Mutating an antibody against a DksA/TraR zinc finger protein

The target is a DksA/TraR C4-type zinc finger protein from Rhodospirillaceae, or possibly one domain of it. The site is a mostly helical surface that mixes hydrophobic and charged side chains, and the binder is an antibody Fv.

Target sequence: MCTEPDYNFFLRLLQEQKVQLQELIDNVRDNARPVELDQTKVGRLSRMDAMQSQAMAKETQRRRKTDITRIDAAIKRIKDADYGFCCVCDELIPKKRLEFDPATTTCVQCAQTHARPN

Starting Fv: VH: QVQLVQSGAEVKETGESLNISCKVSGNSSTFFWISWVRQMPGNGLEWMGRIYSGIDYINYRPSFQGHVTISADKSTSTAYLQWRSLKASDTAMYYCARTWQDFGGGGGTLIELDIWGQGTMVTVSS VL: EIVMTQSPLTLPVTPGAPASISCRSSQSLLLSDGIHALDWYLQKPGQSPQLLIYLASNRASGVPDRFSGSGSGTDFTLKISRVEAEDVGVYYCMQSYEGHDFGQGTRLEIK

This is the structural model for those sequences.
């Protein structure tokens, strides 16, 4: 169970994580823009590598923005005094698991159960 | 590039107070803990407690709570371990160590006790 | 408090031979899928401890690839593929799932 001192600590972690992710989003934004392709004799293979690199950069940026959304939701759960409980089983999430990923919403047991298809 | 530099060896008598220090240099991150670890002569390692940088959030091993005080001065990047009244059984080597966390790259990395100070030998005679 | 039990407590090894150190915890250290709150440290004679392996299987910066960690749940192993003279010292596992507890240490010796 998260207590008042733990809420202040986890709020600080989430805020710092958000700042760091936003900096990464801002610093690599140009890697995702369209690549001007060279159509010379060597250009076909170079063009394929450049397009693949651009696609990976765009996917990385999307995941970072999704992480920002997760962080904002976790900050709201702290403000609503609803932070630190598994959303599936209502058991407390272990403190170390929250230190590792402050935006997590499940205990490890429920995360494993929902991650495995039947 | 990050270093933890501890204060020098201490020779004290039972009943005296003591404050030893651990200065963090070369670290601009606000995402770390400083832990204190005791090693009694001829024995293994024993975690005592930790403090989170930037706020007074402290966790103690229960057996040390009330017997030592952990604190920090953010302005000097220095963590402290303090005794109000030393006992002969406090004779040991004391290490500080950093726990570091990086939230970049779409997933966190948390590395426990990744950098250690050089140690402070404390000798308490009766 | 989580009890951490290492074996063997003393490990004599011929130079160039492999070595294996076991660490068992009294409860599961699982934090996330594939991630356990278990670390390995080496204290060479006269030195501060140094991190070797974090989160059960990740080598710390500067640690040679002859060191590897594995395990899950409550059972963990540190392996050295070919022991060198500089590997002499005491090896500790540490859990950080709830609190922090070290194992009692394994002293690696060259025989």
């Amino acid at each position: 169970m998260c207590t008042e001192p733990d809420y202040n600590f986890f709020l600080r972690l989430l805020q710092e994580q958000k700042v760091q992710l936003q900096e990464l989003i801002d610093n690599v934004r140009d890697n995702a823009r369209p690549v001007e392709l060279d159509q010379t004799k060597v250009g076909r293979l170079s063009r394929m590598d450049a397009m693949q690199s651009q696609a990976m950069a765009k996917e990385t940026q999307r995941r970072r923005k999704t992480d920002i959304t997760r962080i904002d939701a976790a900050i709201k759960r702290i403000k609503d005094a609803d932070y630190g409980f598994c959303c599936v089983c209502d058991e407390l999430i272990p403190k170390k698991r929250l230190e590792f990923d402050p935006a997590t919403t499940t205990c490890v047991q429920c995360a494993q159960t929902h991650a495995r298809p039947n | 590039q990050v270093q933890l530099v501890q204060s020098g060896a201490e020779v004290k008598e039972t009943g005296e107070s003591l404050n030893i220090s651990c200065k963090v240099s070369g670290n601009s991150s606000t995402f770390f803990w400083i832990s204190w670890v005791r090693q009694m002569p001829g024995n293994g390692l024993e975690w005592m407690g930790r403090i989170y940088s930037g706020i007074d959030y402290i966790n103690y091993r229960p057996s040390f709570q009330g017997h030592v005080t952990i604190s920090a001065d953010k302005s000097t990047s220095t963590a402290y371990l303090q005794w109000r009244s030393l006992k002969a059984s406090d004779t040991a080597m004391y290490y500080c160590a950093r726990t570091w966390q990086d939230f970049g790259g779409g997933g966190g990395t948390l590395i426990e006790l990744d950098i250690w100070g050089q140690g402070t030998m404390v000798t308490v005679s009766s | 408090e989580i009890v951490m039990t290492q074996s063997p407590l003393t490990l004599p090894v011929t130079p160039g031979a492999p070595a294996s150190i076991s660490c068992r915890s009294s409860q599961s250290l699982l934090l996330s899928d594939g991630i356990h709150a278990l670390d390995w440290y080496l204290q060479k004679p006269g030195q501060s401890p140094q991190l070797l392996i974090y989160l059960a299987s990740n080598r710390a910066s500067g640690v040679p690839d002859r060191f590897s960690g594995s395990g899950s749940g409550t059972d963990f192993t540190l392996k050295i593929s070919r022991v060198e003279a500089e590997d002499v010292g005491v090896y500790y596992c540490m859990q950080s799932y709830e609190g922090h507890d070290f194992g009692q240490g394994t002293r690696l010796e060259i025989k």

All structures and outcomes here are computed, and none has been checked by experiment. Numbering runs sequentially along each chain. Antibody residues are marked VH or VL, and unmarked residues belong to the target.

The first mutant combines VH Y57M, VH G104T, VL L30V and VL Y97I. VH Y57 lies against P5 and F9 and hydrogen-bonds to D6 and K95, while VH G104 grazes Q20 and L24. VL L30 touches V108, and VL Y97 touches P94. The mutant underperforms badly in silico. VH M57 keeps only F9, and although the VH T104 backbone bonds to R64, neighboring VH F103 loses contacts. Removing the broad ring of VH Y57 may be part of the cost.

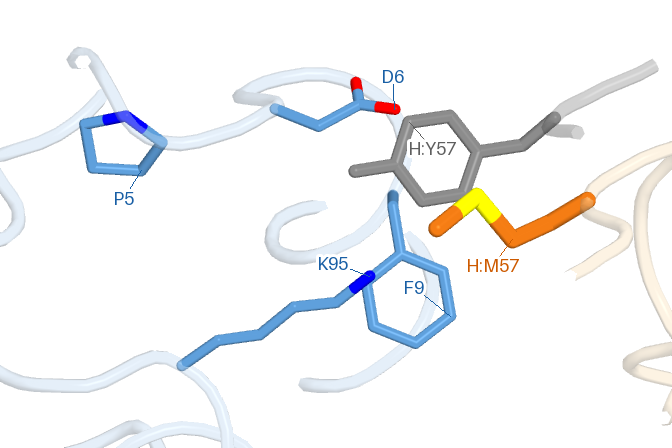
VH Y57M beside P5, D6, F9 and K95, with the old side chain gray, the new one orange and target residues blue. Only one of the repeated predictions is pictured each time, with dashes for its possible hydrogen bonds; the text goes by what most predictions agree on, which may be fewer bonds.

Next come VH F31A, VH W33F, VH S53P and VL L30Q. VH F31 rests on E16, VH W33 on F9 and VL L30 on V108, while VH S53 has no stable partner. The set is predicted to be very damaging. VH F33 and VL Q30 keep their predecessors' contacts, but VH A31 hardly reaches E16. Lost packing there, or a loop strained by proline, could be responsible.

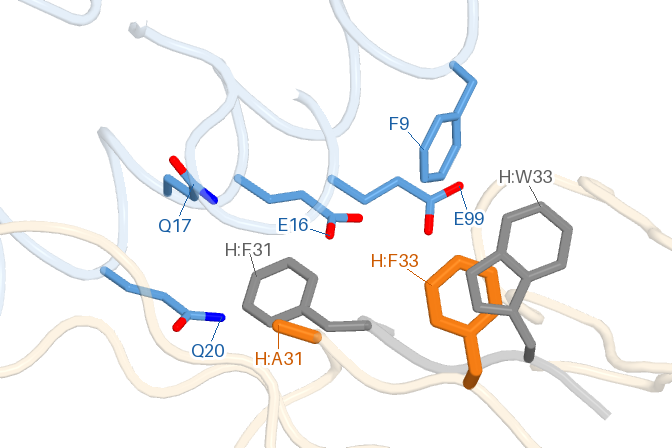
VH F31A and VH W33F with F9, E16, Q17, Q20 and E99.

VH Q101Y is paired with VL D33P. The glutamine hydrogen-bonds to the E99 backbone, and the aspartate makes no lasting contact. This mutant outperforms the start in silico and becomes the best design so far. VH Y101 retains the bond and adds packing against L13, while VL P33 meets A111 and Q112. Either may help by burying more surface.

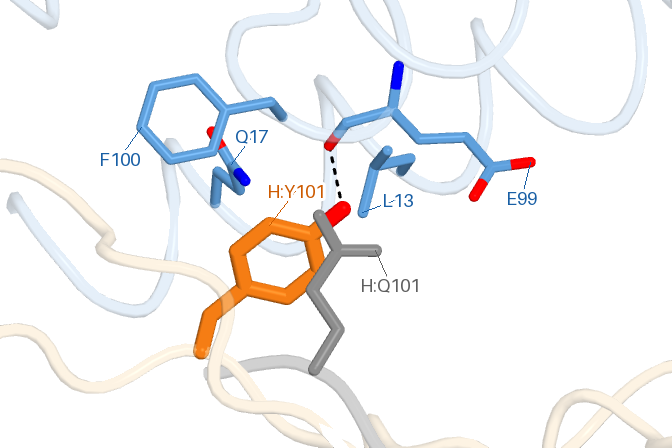
VH Q101Y with L13, Q17, E99 and F100.

On that background come VH F103V, VH G105K, VH L110S and VL L30Q. VH F103 covers Q17, Q20, L21 and L24, and VH G105 skims T60 and R63. VH L110 contacts E99 and F100, and VL L30 contacts V108 and Q112. These mutations are expected to hurt greatly. The pose shifts, VH V103 moves to R63, R64 and D67, and VH S110 only brushes F100. Shrinking two hydrophobic CDR-H3 side chains probably loosens the loop's hold.

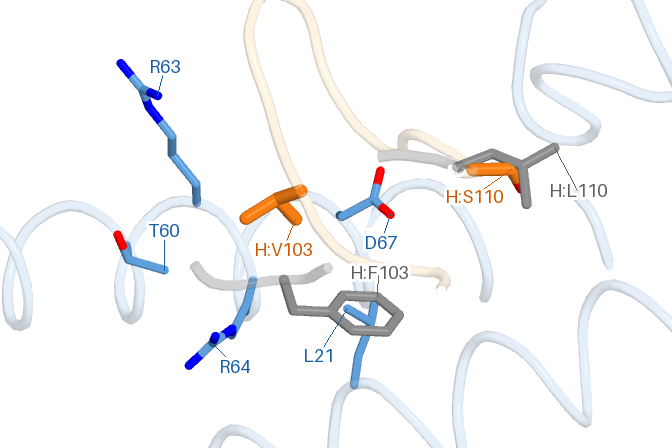
VH F103V and VH L110S with L21, T60, R63, R64 and D67, the old binder overlaid on the new pose.

Another mutant joins VL L30Q, at the V108 and Q112 contact, with VL S32D, whose serine hydrogen-bonds to R97. The pair is predicted to be tolerated without gain and is not kept. VL D32 forms a salt bridge with R97, perhaps offset by the loss of packing on Q112 and F100.

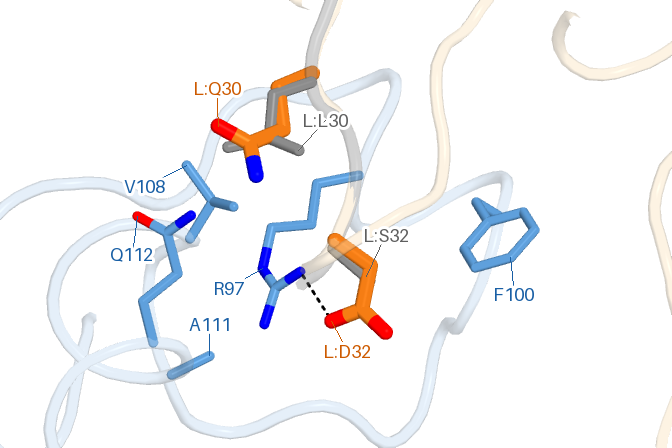
VL S32D and VL L30Q with R97, F100, V108, A111 and Q112.

VL L30Q then accompanies VH F31L, which replaces the ring lying on E16. In silico the result is level with the best design so far, which stays. VH L31 spreads across E16, Q17 and Q20, and VL Q30 bonds to Q112. Losses elsewhere, including the bond from VH Y57 to K95, may cancel these gains.

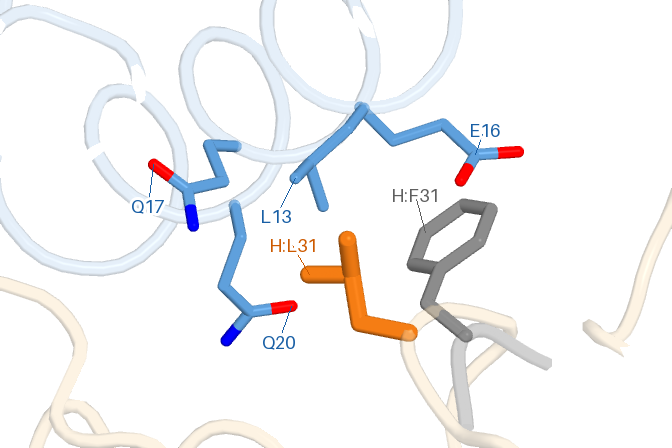
VH F31L with L13, E16, Q17 and Q20.

The next set is VH R50K, VH G54A, VH E112Q and VL L55G. VH R50 forms a salt bridge with E99, despite the nearby positive K95 and K96, and VH E112 forms one with K96. VH G54 grazes R12, and VL L55 leans on F100. The predicted damage is large. Both bridges vanish, VL G55 touches nothing steadily, and the pose moves. The charge pairs plausibly help orient the antibody.

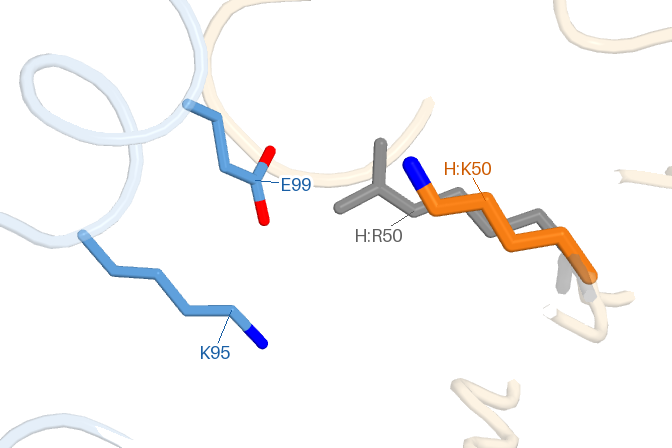
VH R50K with K95 and E99.

Now consider VH F31L, VH W33F, VH G108I and VL H100Y. VH F31 sits on E16 and VH W33 on F9, whereas VH G108 only brushes F100 and VL H100 only brushes K96. The combination is predicted to be advantageous, and all four are carried forward. VH I108 packs against Q17 and L21, VH L31 again spans E16, Q17 and Q20, and the other two keep similar contacts. Since VH F31L brought no gain in its earlier pairing, the isoleucine is a plausible contributor, though no mutant isolates it.

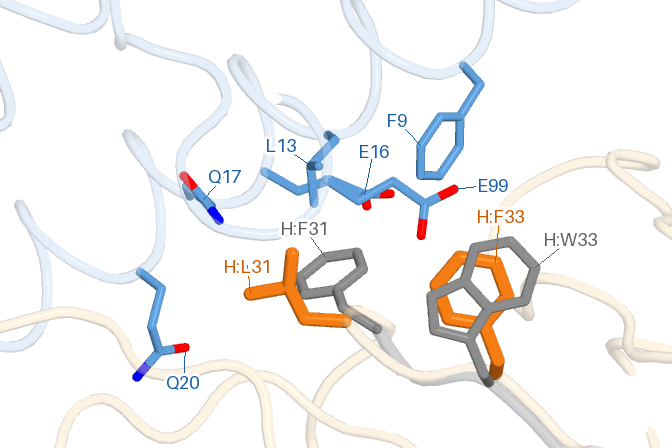
VH F31L and VH W33F with F9, L13, E16, Q17, Q20 and E99.

This design receives VH L31T, VH Y101M, VL S32A and VL L55Y. VH L31 covers E16, Q17 and Q20, VH Y101 engages L13 and the E99 backbone, VL S32 bonds to R97, and VL L55 touches F100. The mutant underperforms by a wide margin in silico. VH T31 retreats to E16, and VL Y55 stays on F100. VH M101 and VL A32 give up the hydrogen bonds to E99 and R97, a likely source of the penalty.

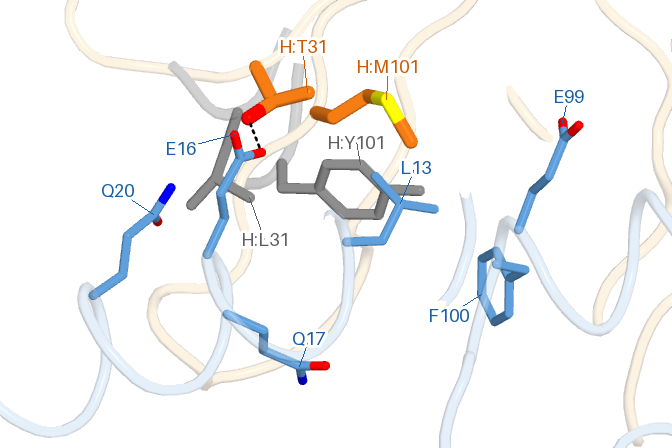
VH L31T and VH Y101M with L13, E16, Q17, Q20, E99 and F100.

VH Y52R, VH Y57F, VH L110V and VL L31F follow. Both tyrosines flank F9, with VH Y52 bonding to E16 and VH Y57 to K95. VH L110 lies on E99 and F100, and VL L31 on K96 and F100. Together they are expected to hurt severely. VH R52 gains a salt bridge with E16 and VL F31 preserves its contacts, while VH F57 loses K95 and VH V110 loses E99. The contacts do not clearly explain so large a drop.

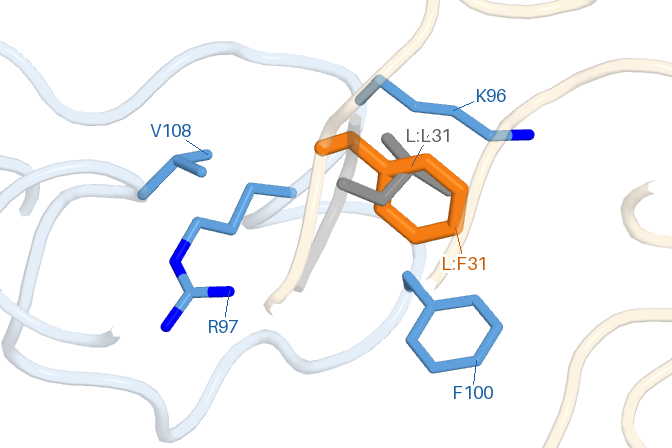
VL L31F with K96, R97, F100 and V108.

A further mutant carries VH T30I, VH Y57Q, VL L30F and VL S32T. VH T30 hydrogen-bonds to E16, VH Y57 contacts D6, F9 and K95, VL L30 touches V108, and VL S32 bonds to R97. It underperforms in silico. The VL replacements keep those contacts, but E16 loses its bonds from both VH T30 and VH Y52, and VH Q57 bonds to D6 instead of K95. A poorly satisfied carboxylate or the missing ring may be to blame.

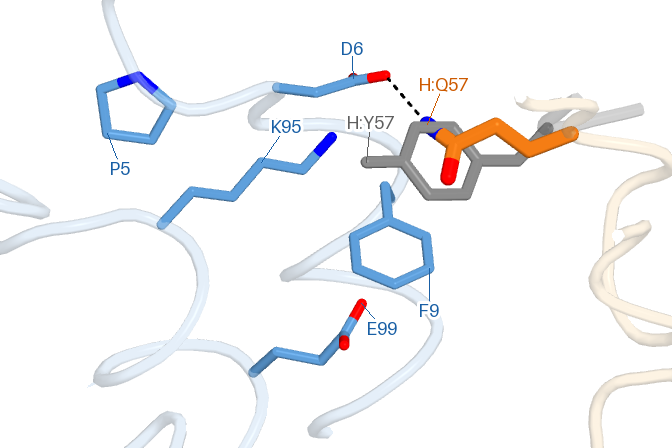
VH Y57Q with P5, D6, F9, K95 and E99.

VH Y101I and VL S96T alter the tyrosine linking L13 to E99 and the serine whose backbone bonds to K96. The pair is predicted to be damaging. Both hydrogen bonds disappear, and VH I101 scarcely reaches L13. Isoleucine seems to lack the length and polar tip that suit this position, though the threonine may share the cost.

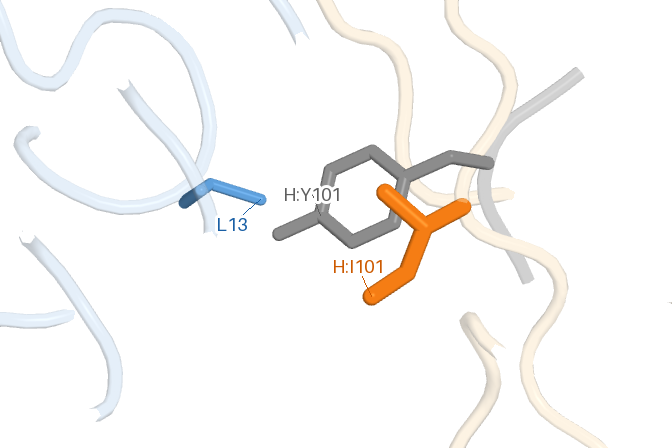
VH Y101I near L13, with the old binder superimposed on the new pose.

VH L31T, VH Y57F and VL L55Y return alongside VL Y97W. The old residues contact, in turn, the E16 helix, the D6, F9 and K95 patch, F100, and, faintly, P94 and K96. The set is predicted to be neutral and is not adopted. VH T31 bonds to E16, VH F57 holds D6 and F9, VL Y55 keeps F100, and VL W97 settles on P94. This suggests that the three repeated mutations were not the main cause of the earlier losses.

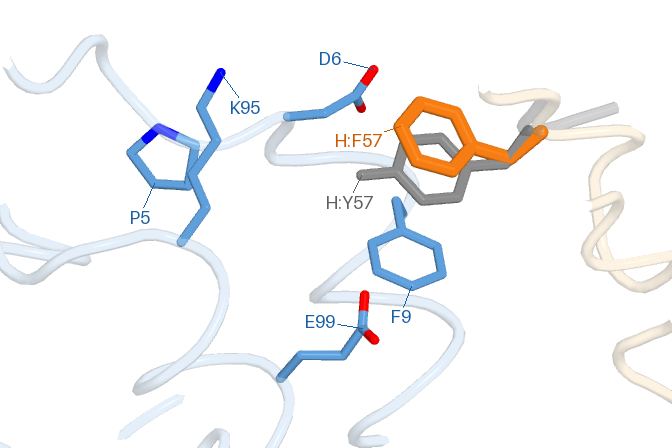
VH Y57F with P5, D6, F9, K95 and E99.

VL Y97W, at that faint contact, is also tried with VL P33E, which removes the proline lying on A111 and Q112. Little changes in silico, and neither is kept. VL W97 again meets P94, while VL E33 leaves the target. Either the tryptophan compensates or the proline contributes little.

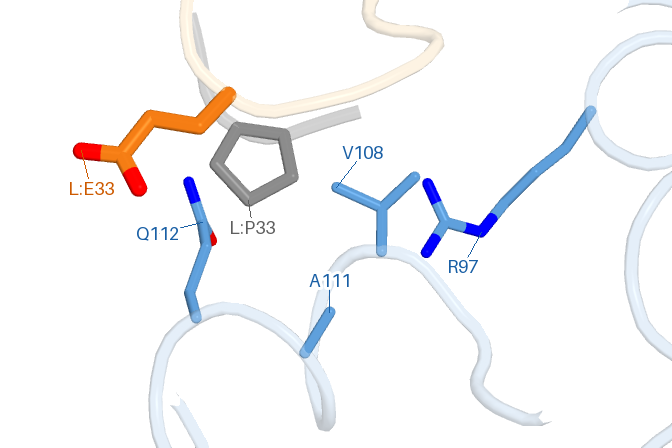
VL P33E with R97, V108, A111 and Q112.

The best design overall carries VH F31L, VH W33F, VH Q101Y, VH G108I, VL D33P and VL H100Y. It outperforms the start in silico, and its interface is predicted with confidence.

Final Fv: VH: QVQLVQSGAEVKETGESLNISCKVSGNSSTLFFISWVRQMPGNGLEWMGRIYSGIDYINYRPSFQGHVTISADKSTSTAYLQWRSLKASDTAMYYCARTWYDFGGGGITLIELDIWGQGTMVTVSS VL: EIVMTQSPLTLPVTPGAPASISCRSSQSLLLSPGIHALDWYLQKPGQSPQLLIYLASNRASGVPDRFSGSGSGTDFTLKISRVEAEDVGVYYCMQSYEGYDFGQGTRLEIK

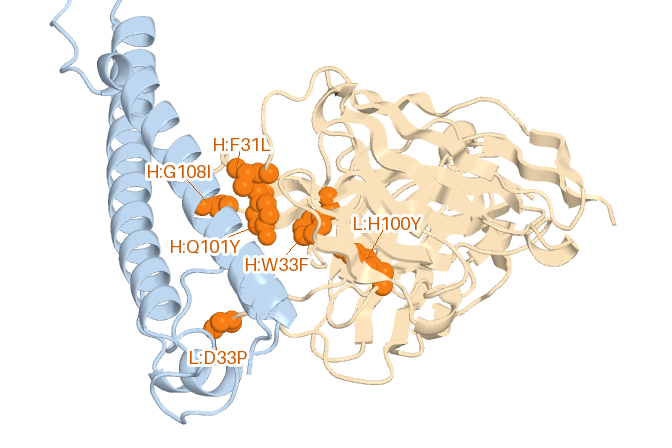
The final complex, with the target pale blue, the binder pale orange and the mutated side chains as orange spheres.

For this target, the predictions favor aromatic rings around F9, at VH 33, 52 and 57, with phenylalanine apparently sufficient at VH 33 and 57. They favor large hydrophobic side chains at VH 103 and 108 against Q17 and L21, and nonpolar cover for F100 from VH 110 and VL 31, 35 and 55. Tyrosine suits VH 101, where it reaches both L13 and the E99 backbone.

The preferred models also keep hydrogen bonds from VH T30 and VH Y52 to E16, and salt bridges from VH R50 to E99 and VH E112 to K96. VL 30, 33 and 97 look more permissive. Because the mutations came in groups, the cautions are inferences: avoid shrinking the hydrophobic CDR-H3 residues, removing the ring at VH 57, breaking the salt bridges, or putting a side chain that cannot donate a hydrogen bond at VH 101.